# Side-chain swaps in a nanobody against a Klebsiella IclR-ED protein

Target, an IclR-ED domain-containing protein from Klebsiella pneumoniae (possibly a single domain of it): MGSGCPFSVPPGRLWLASLPEAECETVLQRITREQRTPYTVTDIASLMEKIAQVRRQGYATIEQEFEIGMLVLAVPLTDREGTWWGALSLTSHQSRTSLEALCRDHLDLLYSAQAMLVG

Starting nanobody: QVQLVESGGGLVQAGGSLRLSCAASGLTFSTAVLGWFRQAPGKEREFVAAINSDGSTNYADSVKGRFTISRDNSKNTQYLQMNSLKPEDTAVYYCAAAARIRGLPGFWLLYWGQGTQVTVSS

The site combines a target strand, around Ala87 to Ser89, with a helix running through Leu109, Ala113, Met116 and Leu117. The binder's CDR3 pairs with the strand backbone to backbone, while residues from its framework and all three CDRs cover the helix. Numbering is sequential along each chain and follows no antibody scheme.

All structures and outcomes here come from computation, not from experiment. Each round modifies the baseline, the best design up to that point, and every swap is in the binder.

## Round 1: Leu34Phe + Gly106Glu

Q: Does Leu34Phe + Gly106Glu raise, lower or preserve predicted binding?

A: It preserves it, and the baseline stands. Binder position 34, in CDR1, only grazes target Met116 as either residue. Position 106, in CDR3, hydrogen-bonds to target Ala87 through its backbone, which glutamate can do as well as glycine.

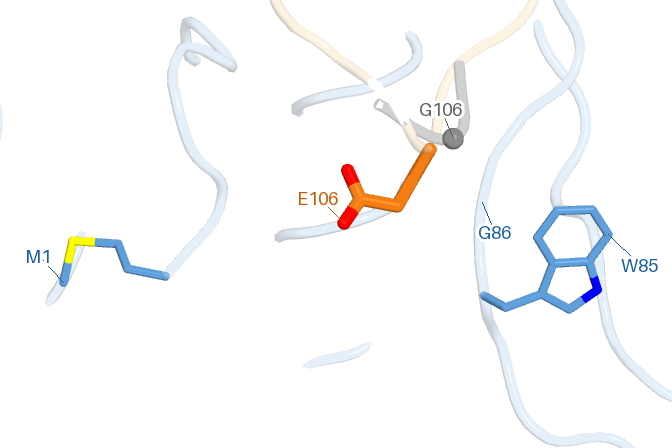
Gly106Glu near target Met1, Trp85 and Gly86, with the old residue gray, the new one orange and the target's residues blue. Here and below, any dashes link polar atoms that lie close in one sampled model; the discussion ignores those that don't recur across predictions.

## Round 2: Leu104Phe + Leu110Tyr

Q: Would you expect Leu104Phe + Leu110Tyr to destabilise the complex?

A: Yes, it is likely destabilised severely, and the pair is dropped. The variant yields no reliable docking arrangement. In the baseline, binder Leu104 is peripheral, whereas binder Leu110 nestles against target Leu88, Leu110 and Ala113 and bonds to the Ser89 backbone. Tyrosine may be too bulky for that nonpolar spot, though neither CDR3 swap is tested alone.

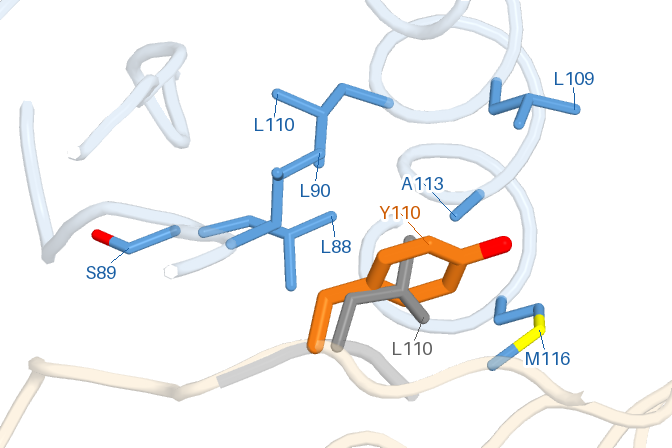
Leu110Tyr among target Leu88, Ser89, Leu90, Leu109, Leu110, Ala113 and Met116.

## Round 3: Val33Glu + Ala96Tyr

Q: Is predicted binding diminished in the Val33Glu + Ala96Tyr variant?

A: Yes, greatly, so the baseline stays. Binder Val33 in CDR1 and Ala96 in CDR3 both rest on target Met116, and Val33 also reaches Leu117. The variant cannot be placed with confidence. A charge against this greasy surface, a crowding ring, or both could be responsible.

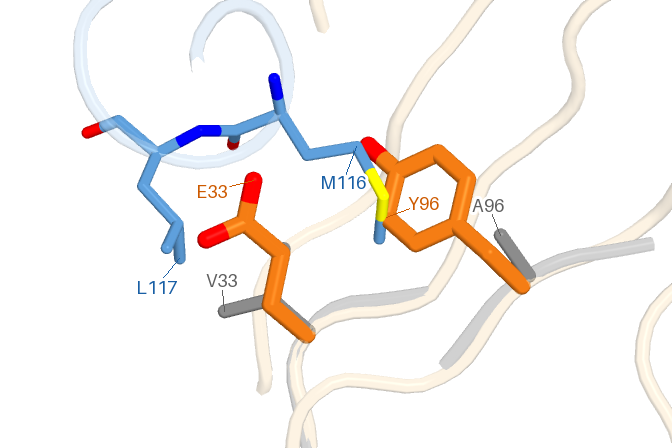
Val33Glu + Ala96Tyr, overlaid on the baseline's pose, beside target Met116 and Leu117.

## Round 4: Leu34Phe + Trp108Leu

Q: Indicate whether Leu34Phe + Trp108Leu raises, lowers or preserves modelled binding.

A: It lowers it sharply and is discarded. Binder Leu108, in CDR3, retains tryptophan's backbone bonds to target Ala87 and Ser89 and its contact with Leu117, so the contacts do not explain the fall. Since Leu34Phe appears harmless in round 1, suspicion falls on losing the broad aromatic ring.

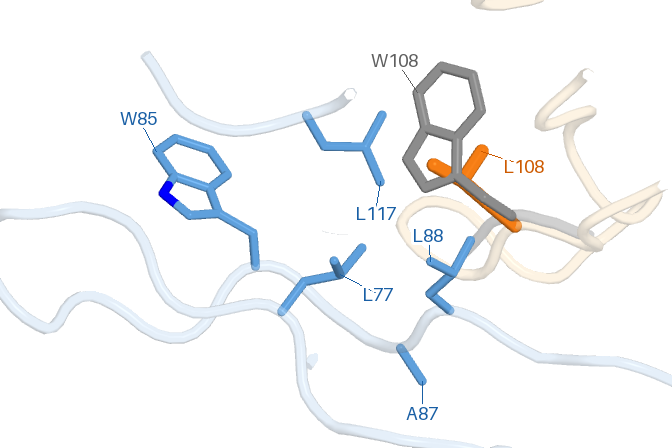
Trp108Leu with target Leu77, Trp85, Ala87, Leu88 and Leu117.

## Round 5: Gly35Ile + Asn58Phe

Q: Would you expect Gly35Ile + Asn58Phe to make the complex less stable?

A: Yes, probably far less stable, and neither swap is kept. Both originals, in CDR1 and CDR2, hardly reach the target. Binder Ile35 now meets target Ala113 and Phe58 meets Met116, but binder Val33 and Phe37 lose target Met116, and Phe47 loses Ala115. The added bulk seems to displace existing packing.

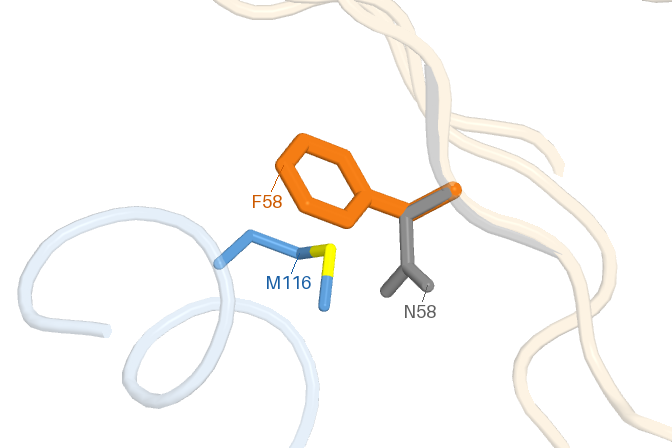
Asn58Phe beside target Met116, with the previous binder overlaid on the new pose.

## Round 6: Gly35Ser

Q: Is computed binding diminished in the Gly35Ser variant?

A: Yes, heavily, and the baseline keeps its glycine. Serine presses on target Met116, which glycine only brushes, while binder Phe47 loses target Ala115 and binder Leu110 loses Ala113. This lone swap suggests that even a small side chain at 35 disturbs the fit over the helix, which could also account for round 5.

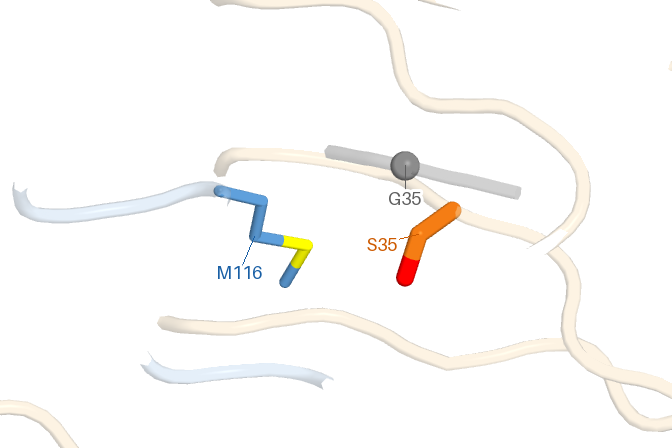
Gly35Ser next to target Met116.

## Round 7: Val33Gly + Phe107Tyr

Q: Does Val33Gly + Phe107Tyr raise, lower or preserve predicted binding?

A: It raises it, and the pair enters the baseline. Both positions actually shed contacts. Binder Gly33 largely lets go of target Met116 and Leu117, and Tyr107 in CDR3 keeps Pro11 but loses phenylalanine's contacts with Cys5, Trp84 and Ala87.

Elsewhere, binder Ala50 gains target Ala115, and binder Asn52 settles against Leu117 and hydrogen-bonds to its backbone. Removing valine may let CDR2 approach the helix, but the credit cannot be divided between the swaps.

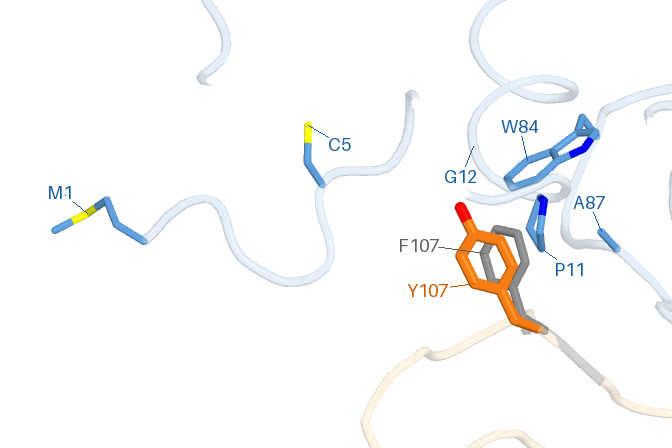
Phe107Tyr with target Met1, Cys5, Pro11, Gly12, Trp84 and Ala87.

## Round 8: Asn52Phe

Q: Would you expect Asn52Phe to destabilise the complex?

A: Yes, the predicted loss is large, and asparagine stays. Binder Asn52, in CDR2, lies against target Met116 and Leu117 and bonds to the latter's backbone. With phenylalanine, no convincing pose emerges. The ring cannot make that bond and is probably too large for the end of the helix.

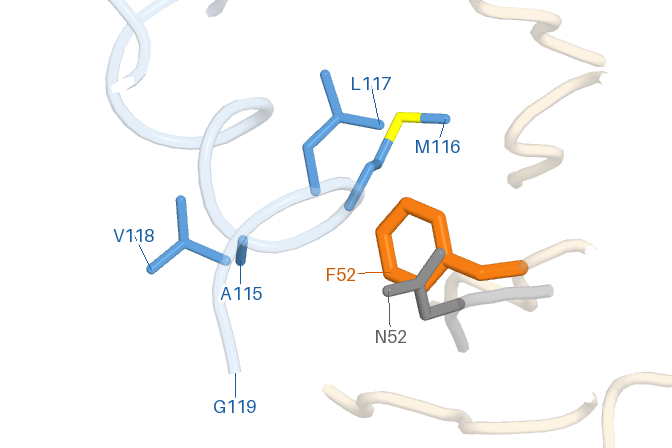
Asn52Phe near target Ala115, Met116, Leu117, Val118 and Gly119.

## Round 9: Leu109Glu

Q: Is predicted binding diminished in the Leu109Glu variant?

A: No, it is enhanced, and Glu109 is carried forward. The binder's leucine, in CDR3, simply leans on target Ser89 and Leu90. Glutamate keeps the Leu90 contact and hydrogen-bonds to Ser89, Thr91 and the Thr91 backbone. Next door, binder Trp108 adds a bond to target Ser89. This stretch of strand offers hydroxyl groups, which plausibly suit a carboxylate better than a hydrocarbon.

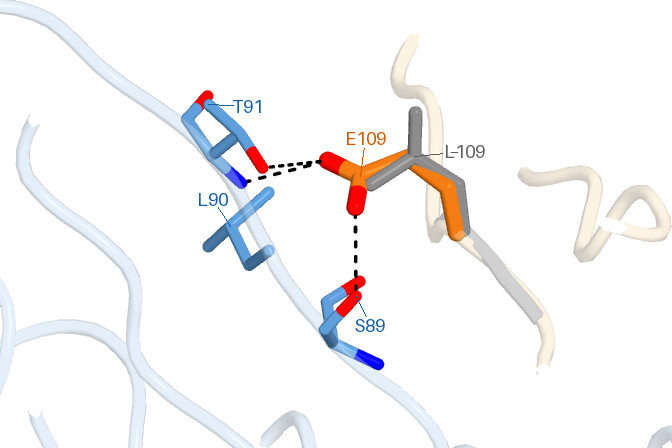
Leu109Glu beside target Ser89, Leu90 and Thr91.

## Round 10: Ala50Trp + Ala96Leu

Q: Indicate whether Ala50Trp + Ala96Leu raises, lowers or preserves modelled binding.

A: It preserves it, leaving the baseline unchanged. Binder Trp50, in CDR2, spreads over target Ala113, Met116 and Leu117, while position 96 trades target Met116 for Leu109. Binder Arg45 gains a salt bridge to target Asp108, but binder Phe37 loses Ser112 and Ala113. Gains and losses appear to cancel.

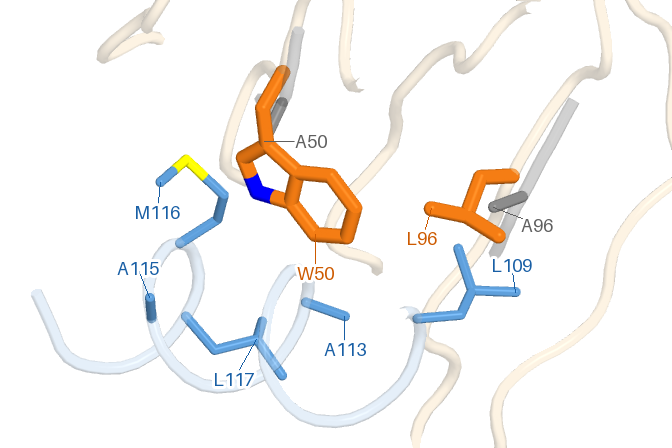
Ala50Trp + Ala96Leu with target Leu109, Ala113, Ala115, Met116 and Leu117.

## Round 11: Ile51Val + Leu104Phe

Q: Would you expect Ile51Val + Leu104Phe to destabilise the complex?

A: No, stability likely stays the same, as does the baseline. Binder position 51, in CDR2, only skims target Met116 either way. Phe104 adds target Pro6 to leucine's Cys5 contact, with no evident benefit. Its tolerance here points to Leu110Tyr as the likelier problem in round 2.

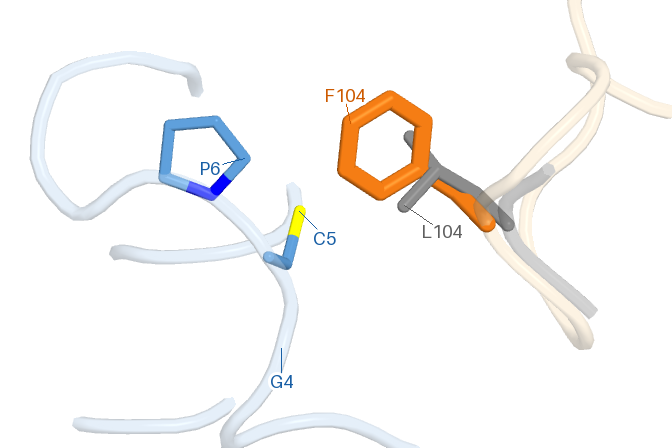
Leu104Phe beside target Gly4, Cys5 and Pro6.

## Round 12: Ala50Asp + Ala98Tyr

Q: Is computed binding diminished in the Ala50Asp + Ala98Tyr variant?

A: Yes, by a wide margin, and both swaps are dropped. Binder Asp50 loses target Ala115 and puts a charge against Met116. Tyr98, in CDR3, extends alanine's Leu117 contact to target Ala113 and Met116, while binder Phe37 and Phe47 lose helix contacts. Since position 50 accepts tryptophan in round 10, its charge or crowding at 98 seems the likely cause.

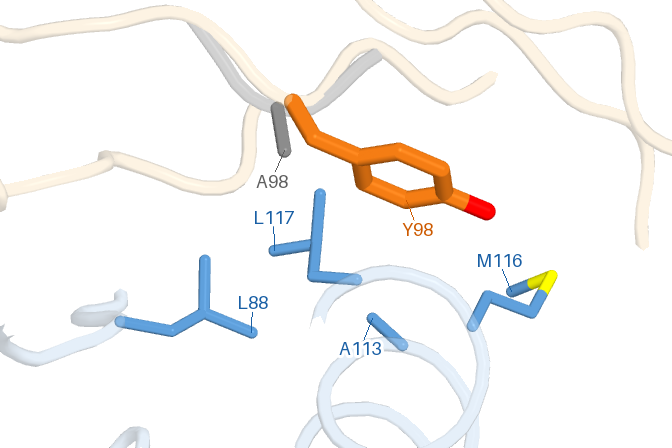
Ala98Tyr with target Leu88, Ala113, Met116 and Leu117.

## Round 13: Trp108Met + Leu110Met

Q: Does Trp108Met + Leu110Met raise, lower or preserve predicted binding?

A: It lowers it, so the baseline holds. Both methionines keep the backbone pairing and pick up target Leu88, but binder Met108 loses tryptophan's contacts with target Leu77 and Trp85. As in round 4, a ring at 108 may be what is missing, although Leu110Met could contribute.

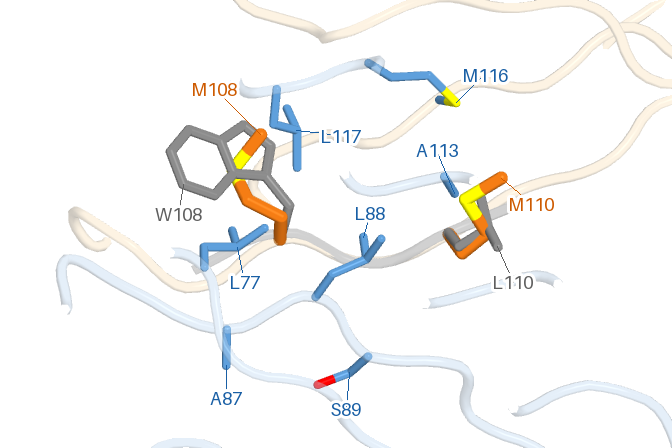
Trp108Met + Leu110Met among target Leu77, Ala87, Leu88, Ser89, Ala113, Met116 and Leu117.

## Round 14: Leu34Met + Trp108Tyr

Q: Would you expect Leu34Met + Trp108Tyr to destabilise the complex?

A: No, it is likely stabilised, and this becomes the baseline. Binder Tyr108 retains tryptophan's contacts with target Leu77, Trp85 and Leu117, along with the strand pairing. Binder Met34, like leucine, scarcely meets target Met116. Binder Asn52 gains packing on target Met116 and Val118 and a bond to the Val118 backbone. A smaller ring may let the binder seat better, but either swap could drive the gain.

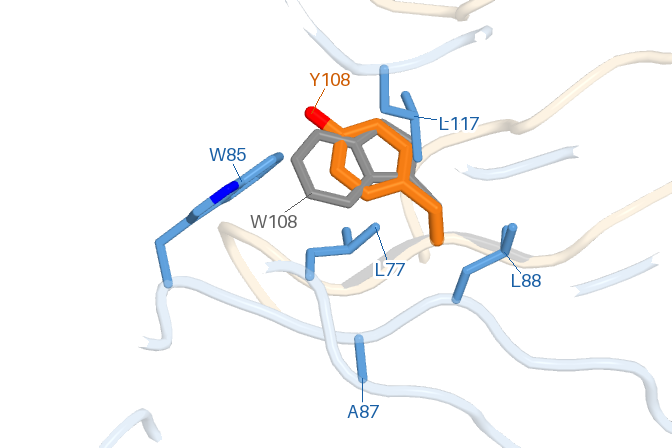
Trp108Tyr with target Leu77, Trp85, Ala87, Leu88 and Leu117.

## Round 15: Ala97Ser

Q: Is predicted binding diminished in the Ala97Ser variant?

A: No, it is about the same, and the baseline keeps alanine. Either residue at this CDR3 position makes only glancing contact with target Met116, so the hydroxyl probably has little to act on.

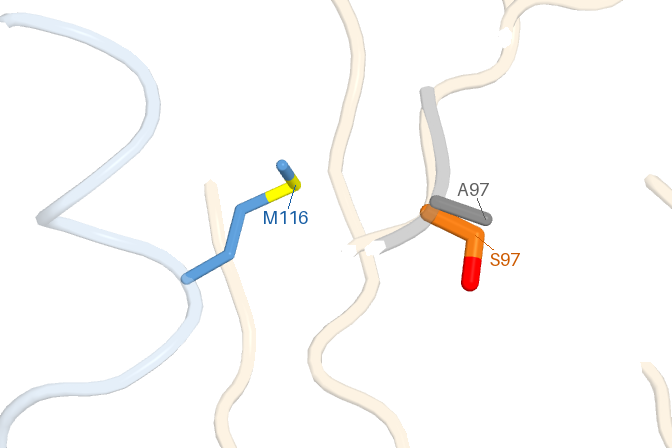
Ala97Ser near target Met116.

## Round 16: Asn58Ser

Q: Indicate whether Asn58Ser raises, lowers or preserves modelled binding.

A: It preserves it and is not adopted. In the baseline, binder Asn58 hydrogen-bonds to the backbone of target Ala115, which the shorter serine hardly reaches. That bond appears dispensable, perhaps because water can replace it at the rim.

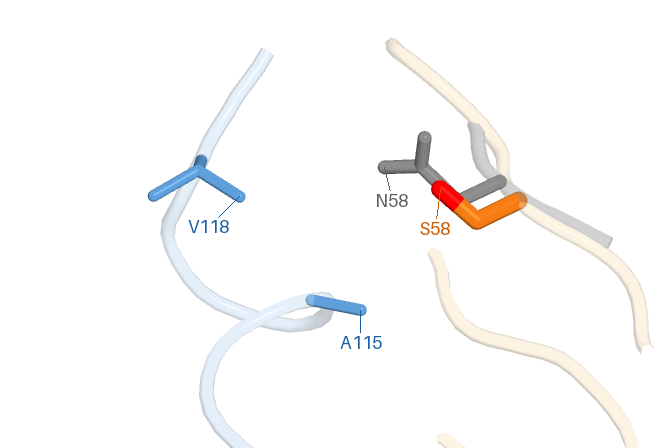
Asn58Ser beside target Ala115 and Val118.

## Round 17: Ile51Arg

Q: Would you expect Ile51Arg to destabilise the complex?

A: No, stability is likely unchanged, and the baseline remains. Binder Arg51 has as little contact with target Met116 as isoleucine does. Neighbouring Asn52 loses its bonds to the backbone of target Leu117 and Val118 without an apparent penalty, so those bonds alone probably do not explain round 8.

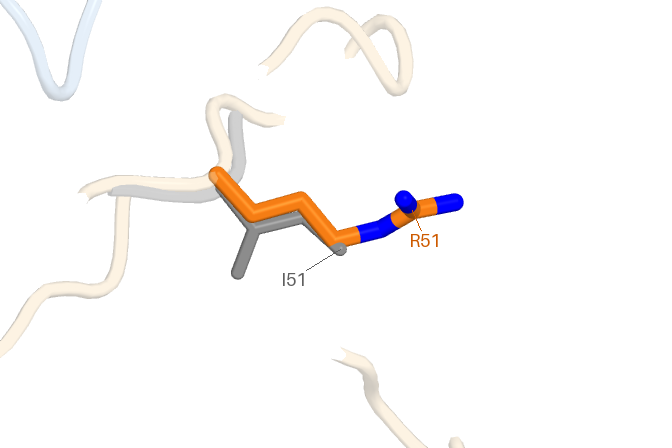
Ile51Arg, with no target residue close enough to be drawn.

## Round 18: Tyr107Arg + Leu110Pro

Q: Is computed binding diminished in the Tyr107Arg + Leu110Pro variant?

A: Yes, drastically, and the pair is rejected. No dependable pose is found. In the baseline, binder Tyr107 lies against target Ser3, Cys5, Pro11, Trp84, Gly86 and Ala87, a mostly nonpolar patch that may not suit arginine. Binder Leu110 pairs with the target Ser89 backbone, and proline, lacking an amide hydrogen, could break that pairing. Either change might suffice.

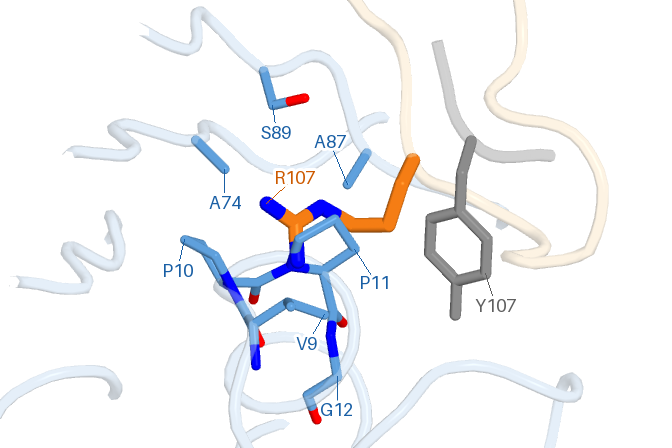
Tyr107Arg, overlaid on the baseline's pose, with target Val9, Pro10, Pro11, Gly12, Ala74, Ala87 and Ser89.

## The resulting design

The best design is that of round 14, carrying Val33Gly + Leu34Met + Phe107Tyr + Trp108Tyr + Leu109Glu. It is predicted to bind far better than the starting nanobody, with a confidently modelled interface.

Final nanobody: QVQLVESGGGLVQAGGSLRLSCAASGLTFSTAGMGWFRQAPGKEREFVAAINSDGSTNYADSVKGRFTISRDNSKNTQYLQMNSLKPEDTAVYYCAAAARIRGLPGYYELYWGQGTQVTVSS

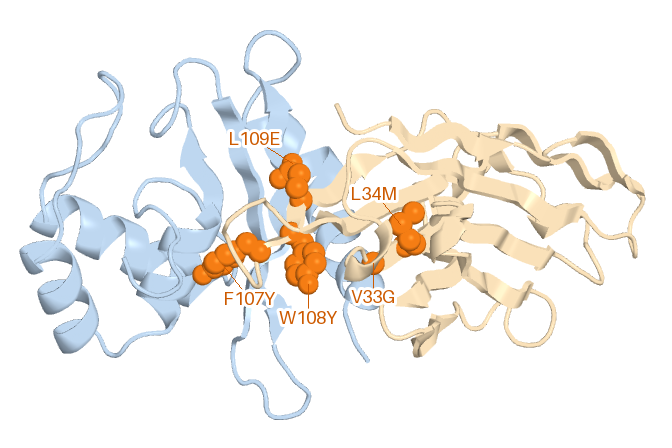
The whole final complex, with the target pale blue, the binder pale orange and side chains that differ from the start as orange spheres.

## What this target wants

The predictions favor a CDR3 that pairs with target Ala87 and Ser89 through the backbone of binder positions 106, 108 and 110. Along it, they favor an aromatic residue at 107 against target Pro11 and Trp84, and another at 108 against target Leu77, Trp85 and Leu117. Glutamate at binder 109, bonding to target Ser89 and Thr91, is the one gain traced to a single swap. Leucine is the safest choice at binder 110, since every pair replacing it fares worse.

Over the target helix, they favor a close, mostly nonpolar fit from binder Phe37, Phe47, Ala50, Ala96 and Ala98, with glycine at 33 and 35 and a compact, polar Asn52 at the helix's end. Binder positions 34, 51, 58, 97 and 104 tolerate some variation, and extra bulk at 50 and 96 brings no net gain.

The clearest things to avoid are a side chain at binder 35 and a large ring at 52. Paired swaps also caution against charge facing target Met116, bulk at binder 98, a non-aromatic residue at 107 or 108, and proline within the strand pairing.